User: The target is the bacterial flagellar protein FlgN: MKNQLRNFIEILKLELDDLQEDIHTLKKICDHKLKDGLITNYVHMENMALYENELHAINSFRDILNETTLEGFESLDKLMHHIDENFKIAMKSCGYAKAGHICIERKMLKVAKYVKGE
The starting binder is a nanobody: QVQLVESVGGLVQPGDSLRLSCAASGPTFSIDTMAWFRQVPGKEREFVSHITFFGSTYYADSVEGRFTISRDSAKRTVYLQMNTLAPEDTAAYYCAASDRFGSDHIDENEIDSWGQGTLVTVSS
Where do they meet?

Advisor: On a largely helical surface of FlgN. Numbering runs sequentially along each chain, without an antibody scheme. In the binder's CDR2 loop, Phe53 rests against target Asp77, Met80, His81 and Leu109, and Phe54 against target Met80, Asp84, Glu105, Met108 and Leu109. In CDR1, Thr28, Ser30 and Ile31 make nearby contacts, and Asp32 forms a salt bridge with target Lys113. All structures and binding outcomes here are computed predictions, not measurements. Each variant is built from and compared with the reference, the best design so far.

User: Is Ser30His with Gly102Arg tolerated without loss of affinity?

Advisor: No, predicted affinity drops sharply. In the reference, binder Ser30 hydrogen-bonds to target Asp77 and Lys116, while Gly102 in CDR3 grazes target Arg106. The variant cannot be placed reliably, so its contacts are unknown, and either change could be responsible.

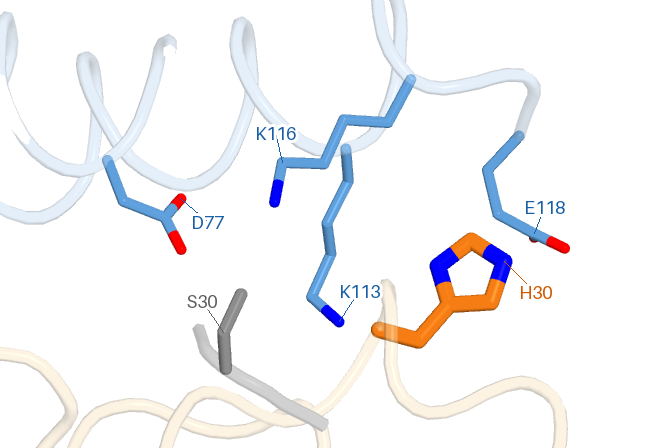
Ser30His overlaid on the reference pose, with the old side chain gray, the new one orange, and target Asp77, Lys113, Lys116 and Glu118 blue. Throughout, dashed lines are the polar contacts of just the one model drawn; some don't hold up in repeat predictions, and the text doesn't count them.

User: Is it correct to say that Phe101Tyr outperforms the reference?

Advisor: Correct; it is predicted to bind better and becomes the reference. Phe101, in CDR3, only brushes target Arg106. Tyrosine lies against target Ile102, Glu105, Arg106 and Leu109, with a hydrogen bond to Glu105 and a backbone hydrogen bond with Arg106. Its added hydroxyl probably anchors the ring at the acidic glutamate. Elsewhere, binder Phe53 and Phe54 gain contacts with target His81 and binder Asp32 reaches target Leu109, while binder Ile31 leaves target Leu109 and Lys113.

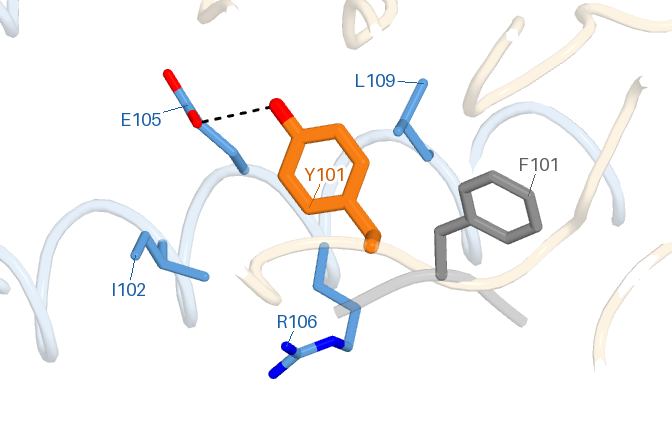
Phe101Tyr beside target Ile102, Glu105, Arg106 and Leu109.

User: Claim: a variant with Phe53Val and Tyr101Arg binds about as well as the reference. True or false?

Advisor: False; its modelled binding is far worse. No dependable pose emerges. Valine shrinks the side chain covering target Met80 and Leu109, and arginine replaces the ring bonded to target Glu105. Losing either aromatic surface could be costly, but this variant cannot separate the two.

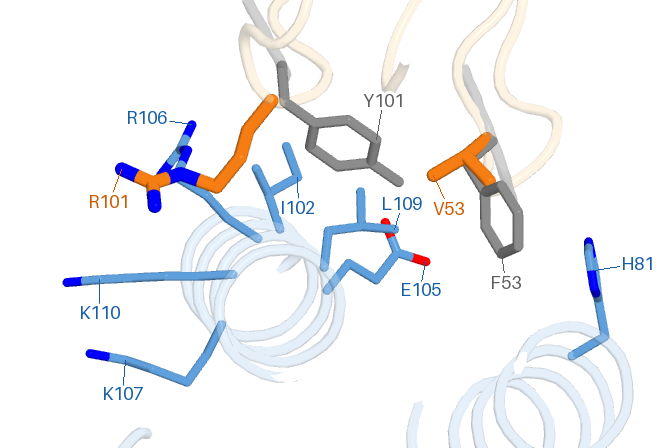
Phe53Val and Tyr101Arg overlaid on the reference pose near target His81, Glu105, Arg106 and Leu109.

User: Determine whether Asp32Tyr retains, exceeds or falls short of the reference's binding.

Advisor: It falls far short in the prediction. Binder Asp32 touches target Leu109 and pairs with the positive charge of target Lys113, whereas tyrosine merely skims that lysine. Binder Phe53 also loses its backbone hydrogen bond with target His81. A neutral ring seems a poor substitute for the salt bridge.

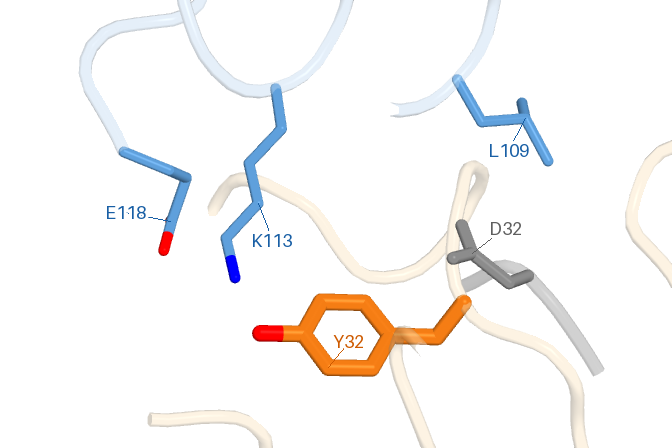
Asp32Tyr with target Leu109, Lys113 and Glu118.

User: What's the verdict on Phe54Tyr plus Asp99Gln?

Advisor: Unfavourable, with much weaker binding expected. In the reference, binder Phe54 sits among target residues including Met80, Met108 and Leu109, and Asp99 in CDR3 forms a salt bridge with target Lys113. A hydroxyl in that greasy patch or the lost charge might hurt, but there is no trustworthy structure and neither change is isolated.

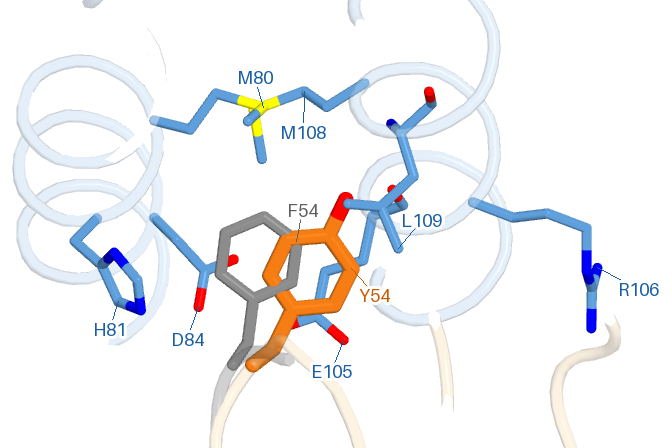
Phe54Tyr overlaid on the reference pose among target Met80, Asp84, Met108 and Leu109.

User: Would Gly102Ile be a gain or a loss for binding?

Advisor: A large predicted loss. Binder Gly102 has only glancing contact with target Ile102 and Arg106, and the variant has no settled placement. A branched side chain may crowd this spot, or CDR3 may need the backbone shapes that glycine allows.

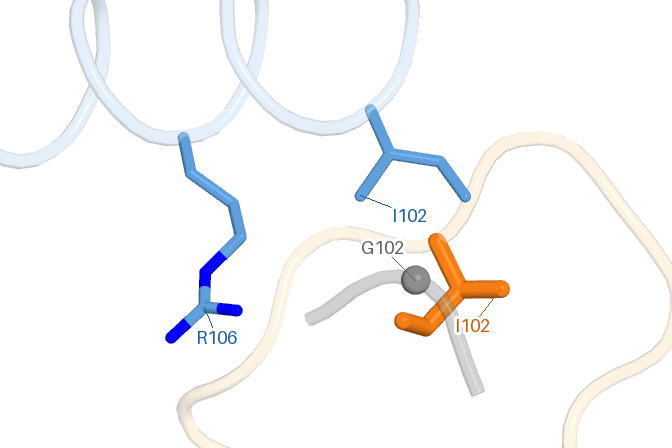
The binder's Gly102Ile change beside target Ile102 and Arg106.

User: Is Phe53Trp tolerated without loss of affinity?

Advisor: No, much of the computed affinity is lost. Binder Phe53 fits against target Asp77, Met80, His81 and Leu109, while tryptophan's contacts are uncertain. Being aromatic is apparently not enough, perhaps because the double ring is too large for the space.

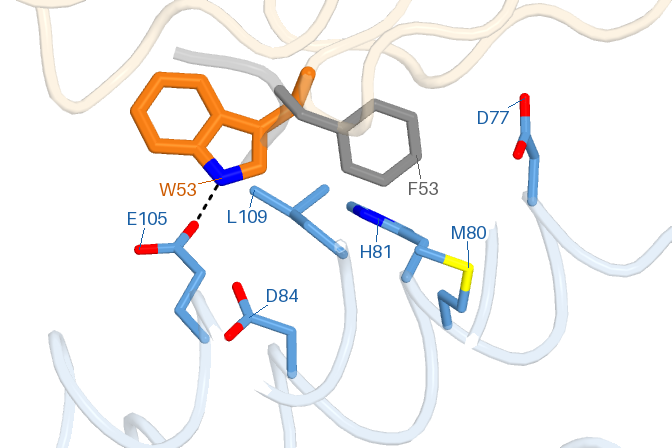
Phe53Trp with target Asp77, Met80, His81 and Leu109.

User: Is it correct to say that Phe53His outperforms the reference?

Advisor: Incorrect; it is predicted to underperform by a wide margin. Histidine keeps a flat ring at this CDR2 position, but a smaller, more polar one. That probably suits the nonpolar target Met80 and Leu109 less well, though no reliable pose confirms it.

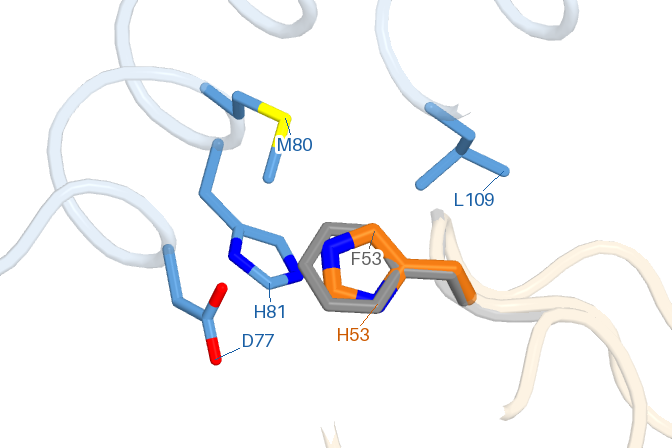
Phe53His overlaid on the reference pose beside target Asp77, Met80, His81 and Leu109.

User: Claim: the Ser56Arg variant and the reference bind about equally. True or false?

Advisor: False; the variant is predicted to bind better. Ser56, in CDR2, has no lasting contact with FlgN. Arginine reaches across to form a salt bridge with target Glu105, hydrogen-bond to target His101 and lie against target Ile102. These gains appear to outweigh its closeness to the positive target Lys98. The reference now carries Arg56 and Tyr101.

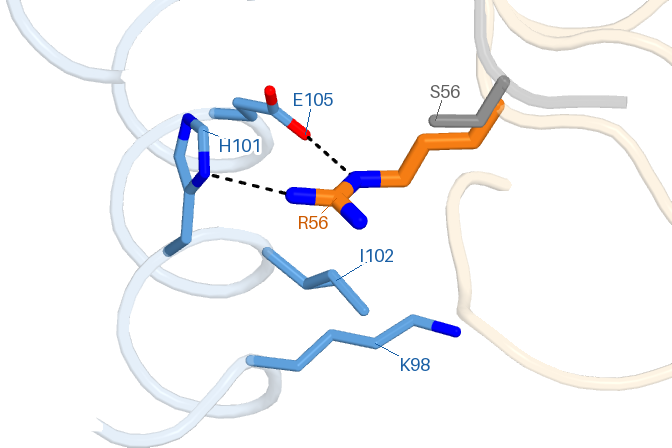
Ser56Arg with target Lys98, His101, Ile102 and Glu105.

User: Determine whether Arg56His with Ser103Ile retains, exceeds or falls short of the reference's binding.

Advisor: It retains about the same predicted binding. Binder His56 still touches target Ile102 and hydrogen-bonds to target Glu105. It gives up the salt bridge and the bond to target His101, but also avoids the like charge near target Lys98. Position 103 in CDR3 makes no stable contact either way, and binder Ser73 gains a hydrogen bond to target His81. These effects may balance. Neither change is carried forward.

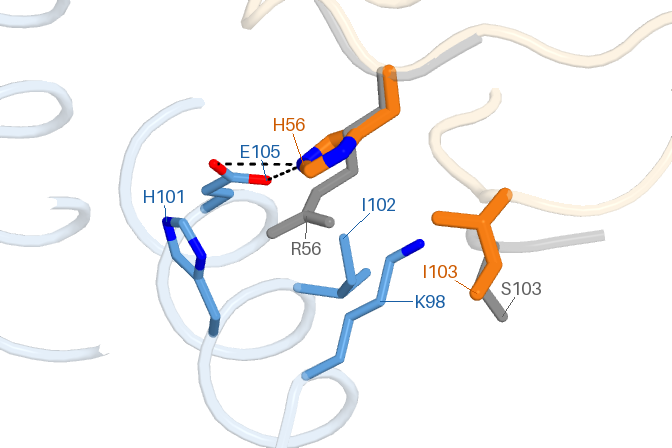
Arg56His and Ser103Ile with target Lys98, His101, Ile102 and Glu105.

User: What's the verdict on Tyr58Leu with Tyr101His?

Advisor: Unfavourable: modelled binding is far weaker. Tyr58 in CDR2 lightly touches target Lys98 and Ile102, while leucine holds no contact. Histidine at binder position 101 rests on target Arg106 and Leu109 but loses target Ile102 and Glu105, along with tyrosine's hydrogen bonds. Binder Phe54 also parts from target His81. More visible contact disappears at 101, yet either change may contribute.

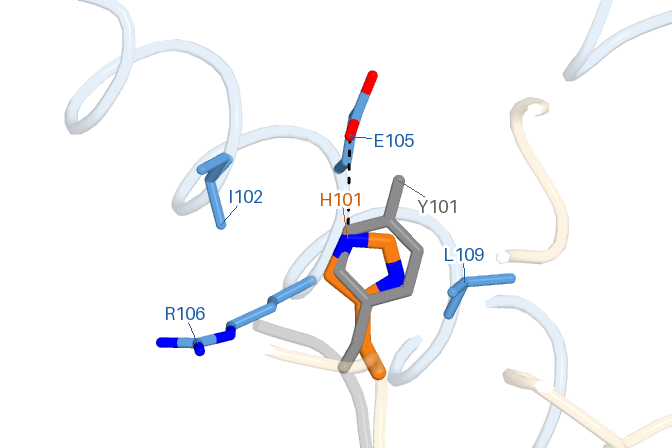
Tyr101His beside target Ile102, Glu105, Arg106 and Leu109.

User: Would Phe53Met with Tyr101Phe be a gain or a loss?

Advisor: A heavy loss, as computed. No convincing pose is found. Methionine puts a flexible chain in place of the flat ring against target Met80 and His81, and phenylalanine removes the hydroxyl thought to bond to target Glu105. The latter undoes an earlier gain, so methionine's own cost is unknown.

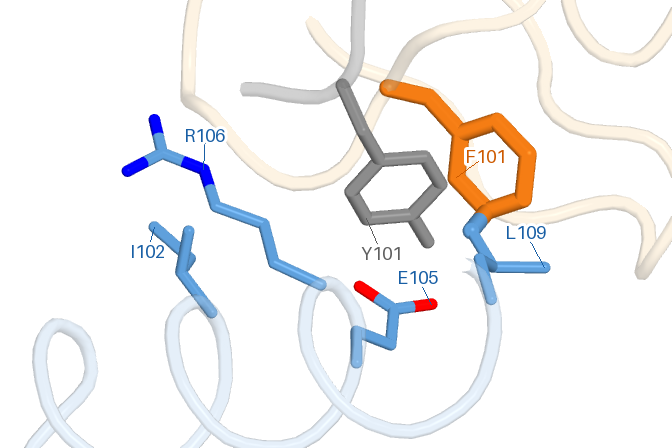
Tyr101Phe with target Ile102, Glu105, Arg106 and Leu109.

User: Is Arg56Phe tolerated without loss of affinity?

Advisor: No, expected affinity falls steeply. Phenylalanine cannot reproduce arginine's polar bonds to target His101 and Glu105, and the variant's placement is unresolved. Since serine manages without those bonds, a bulky nonpolar ring may also be unwelcome beside the charged target Lys98 and Glu105.

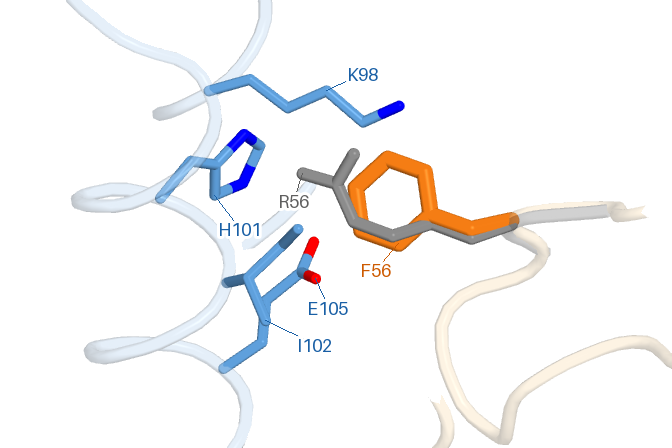
Arg56Phe overlaid on the reference pose near target Lys98, His101, Ile102 and Glu105.

User: Is it correct to say that Tyr101Trp outperforms the reference?

Advisor: Incorrect; its predicted binding is much poorer. Tryptophan contacts target Arg106 and Leu109 but, like histidine, misses target Ile102 and Glu105. Other contacts shift too: binder Ile31 and Asp99 settle against target Lys113, while binder Asp32 loses target Leu109 and binder Phe54 loses target His81 and Lys88. Extra ring area seems unable to replace a well-placed hydroxyl.

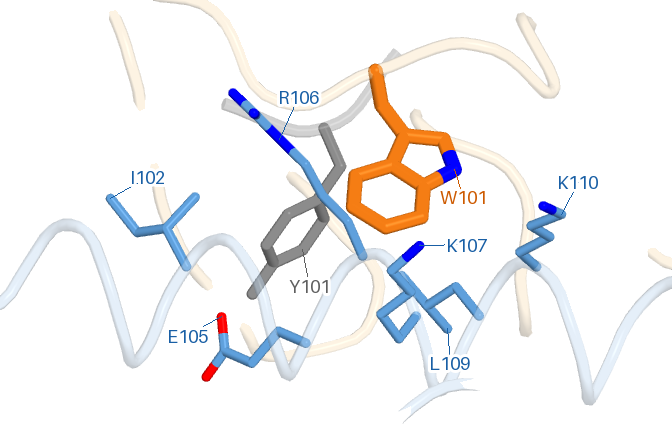
Tyr101Trp among target Ile102, Glu105, Arg106 and Leu109.

User: Claim: the Gly102Phe variant and the reference bind about equally. True or false?

Advisor: False; the variant is modelled to bind far worse. Glycine's faint contacts with target Ile102 and Arg106 do not explain this, and the new ones cannot be assigned. As with isoleucine, limited room or a strained CDR3 backbone is plausible.

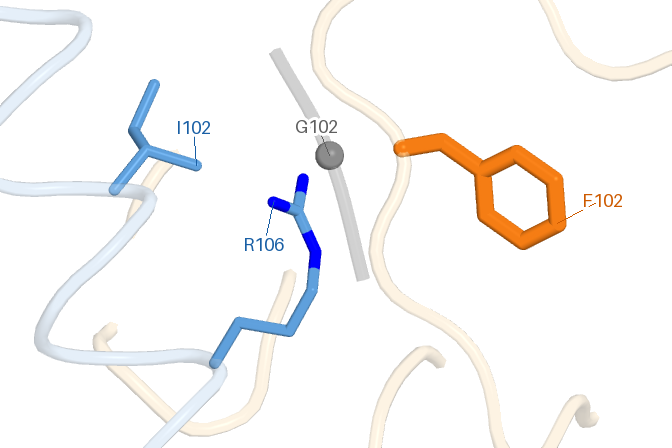
Gly102Phe overlaid on the reference pose beside target Ile102 and Arg106.

User: Determine whether Phe54Asn retains, exceeds or falls short of the reference's binding.

Advisor: It is predicted to fall a long way short. Binder Phe54 spans target Met80, His81, Asp84, Glu105, Met108 and Leu109. The variant lacks a credible pose, but a small polar amide would presumably leave the methionines and leucine poorly covered.

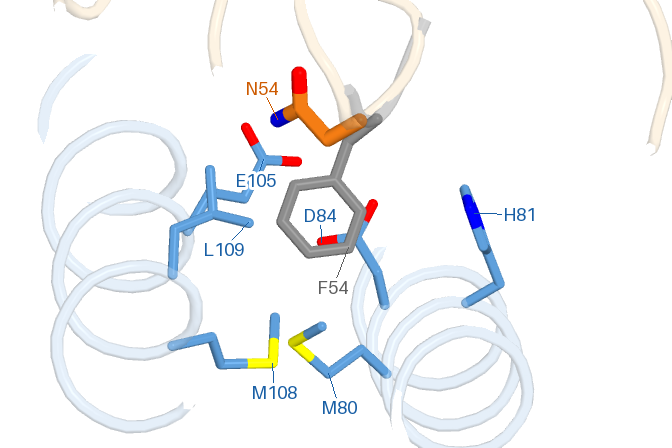
Phe54Asn overlaid on the reference pose among target Met80, Asp84, Met108 and Leu109.

User: What's the verdict on Phe53Arg?

Advisor: Unfavourable, with a large drop in computed binding. Arginine could in principle pair with target Asp77, but no firm pose supports that. A flexible charged chain probably cannot match phenylalanine's fit against target Met80, His81 and Leu109.

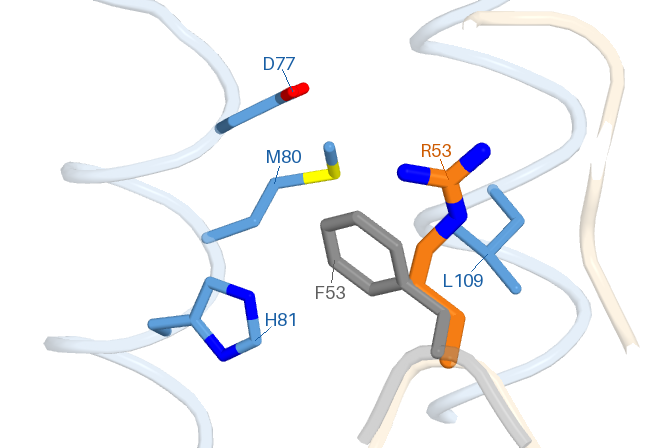
Phe53Arg overlaid on the reference pose near target Asp77, Met80, His81 and Leu109.

User: Would Thr57Ile with Ser103Val be a gain or a loss?

Advisor: A predicted gain, and both changes enter the reference. Each swaps a hydroxyl-bearing side chain for a branched nonpolar one, at 57 in CDR2 and 103 in CDR3. Neither position touches FlgN consistently before or after, so contacts do not explain the result. An effect on loop shape is possible, and neither change can be credited alone.

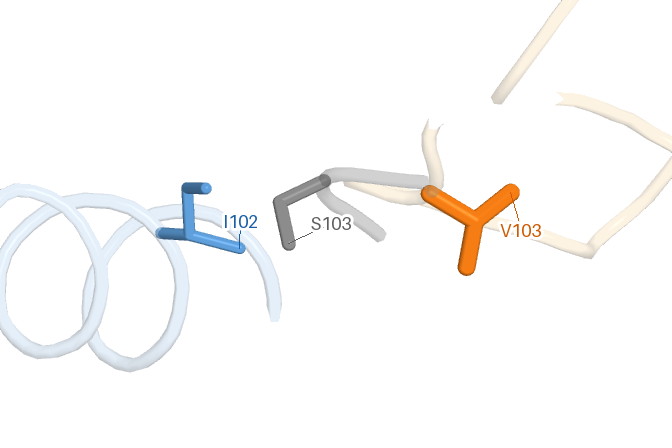
Ser103Val shown with target Ile102.

User: Which design is best overall?

Advisor: The one carrying Ser56Arg, Thr57Ile, Phe101Tyr and Ser103Val, which has a confidently modelled interface and is predicted to bind far better than the starting nanobody.
Its sequence is: QVQLVESVGGLVQPGDSLRLSCAASGPTFSIDTMAWFRQVPGKEREFVSHITFFGRIYYADSVEGRFTISRDSAKRTVYLQMNTLAPEDTAAYYCAASDRYGVDHIDENEIDSWGQGTLVTVSS

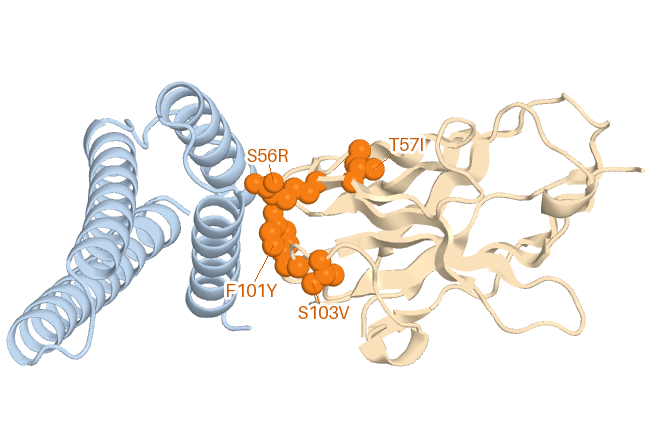
The whole final complex, with the target pale blue, the binder pale orange and the side chains that differ from the start as orange spheres.

User: What does this target want from a binder?

Advisor: The predictions favour phenylalanines at binder positions 53 and 54, covering the nonpolar patch of target Met80, Met108 and Leu109. Around them, they favour matched polar partners: binder Asp32 for target Lys113, and binder Tyr101 and Arg56, which both bond to target Glu105 while resting on target Ile102. Histidine at 56 is comparable, though seen only alongside Ser103Ile. In the loops, they favour glycine at 102, and Ile57 with Val103 as a pair.

They argue against a larger, more polar or charged side chain at binder position 53, a small polar one at 54, and phenylalanine at 56. They also disfavour trading the acid at 32 for a neutral ring, adding bulk at 102, or placing a ring at 101 that does not hydrogen-bond to target Glu105.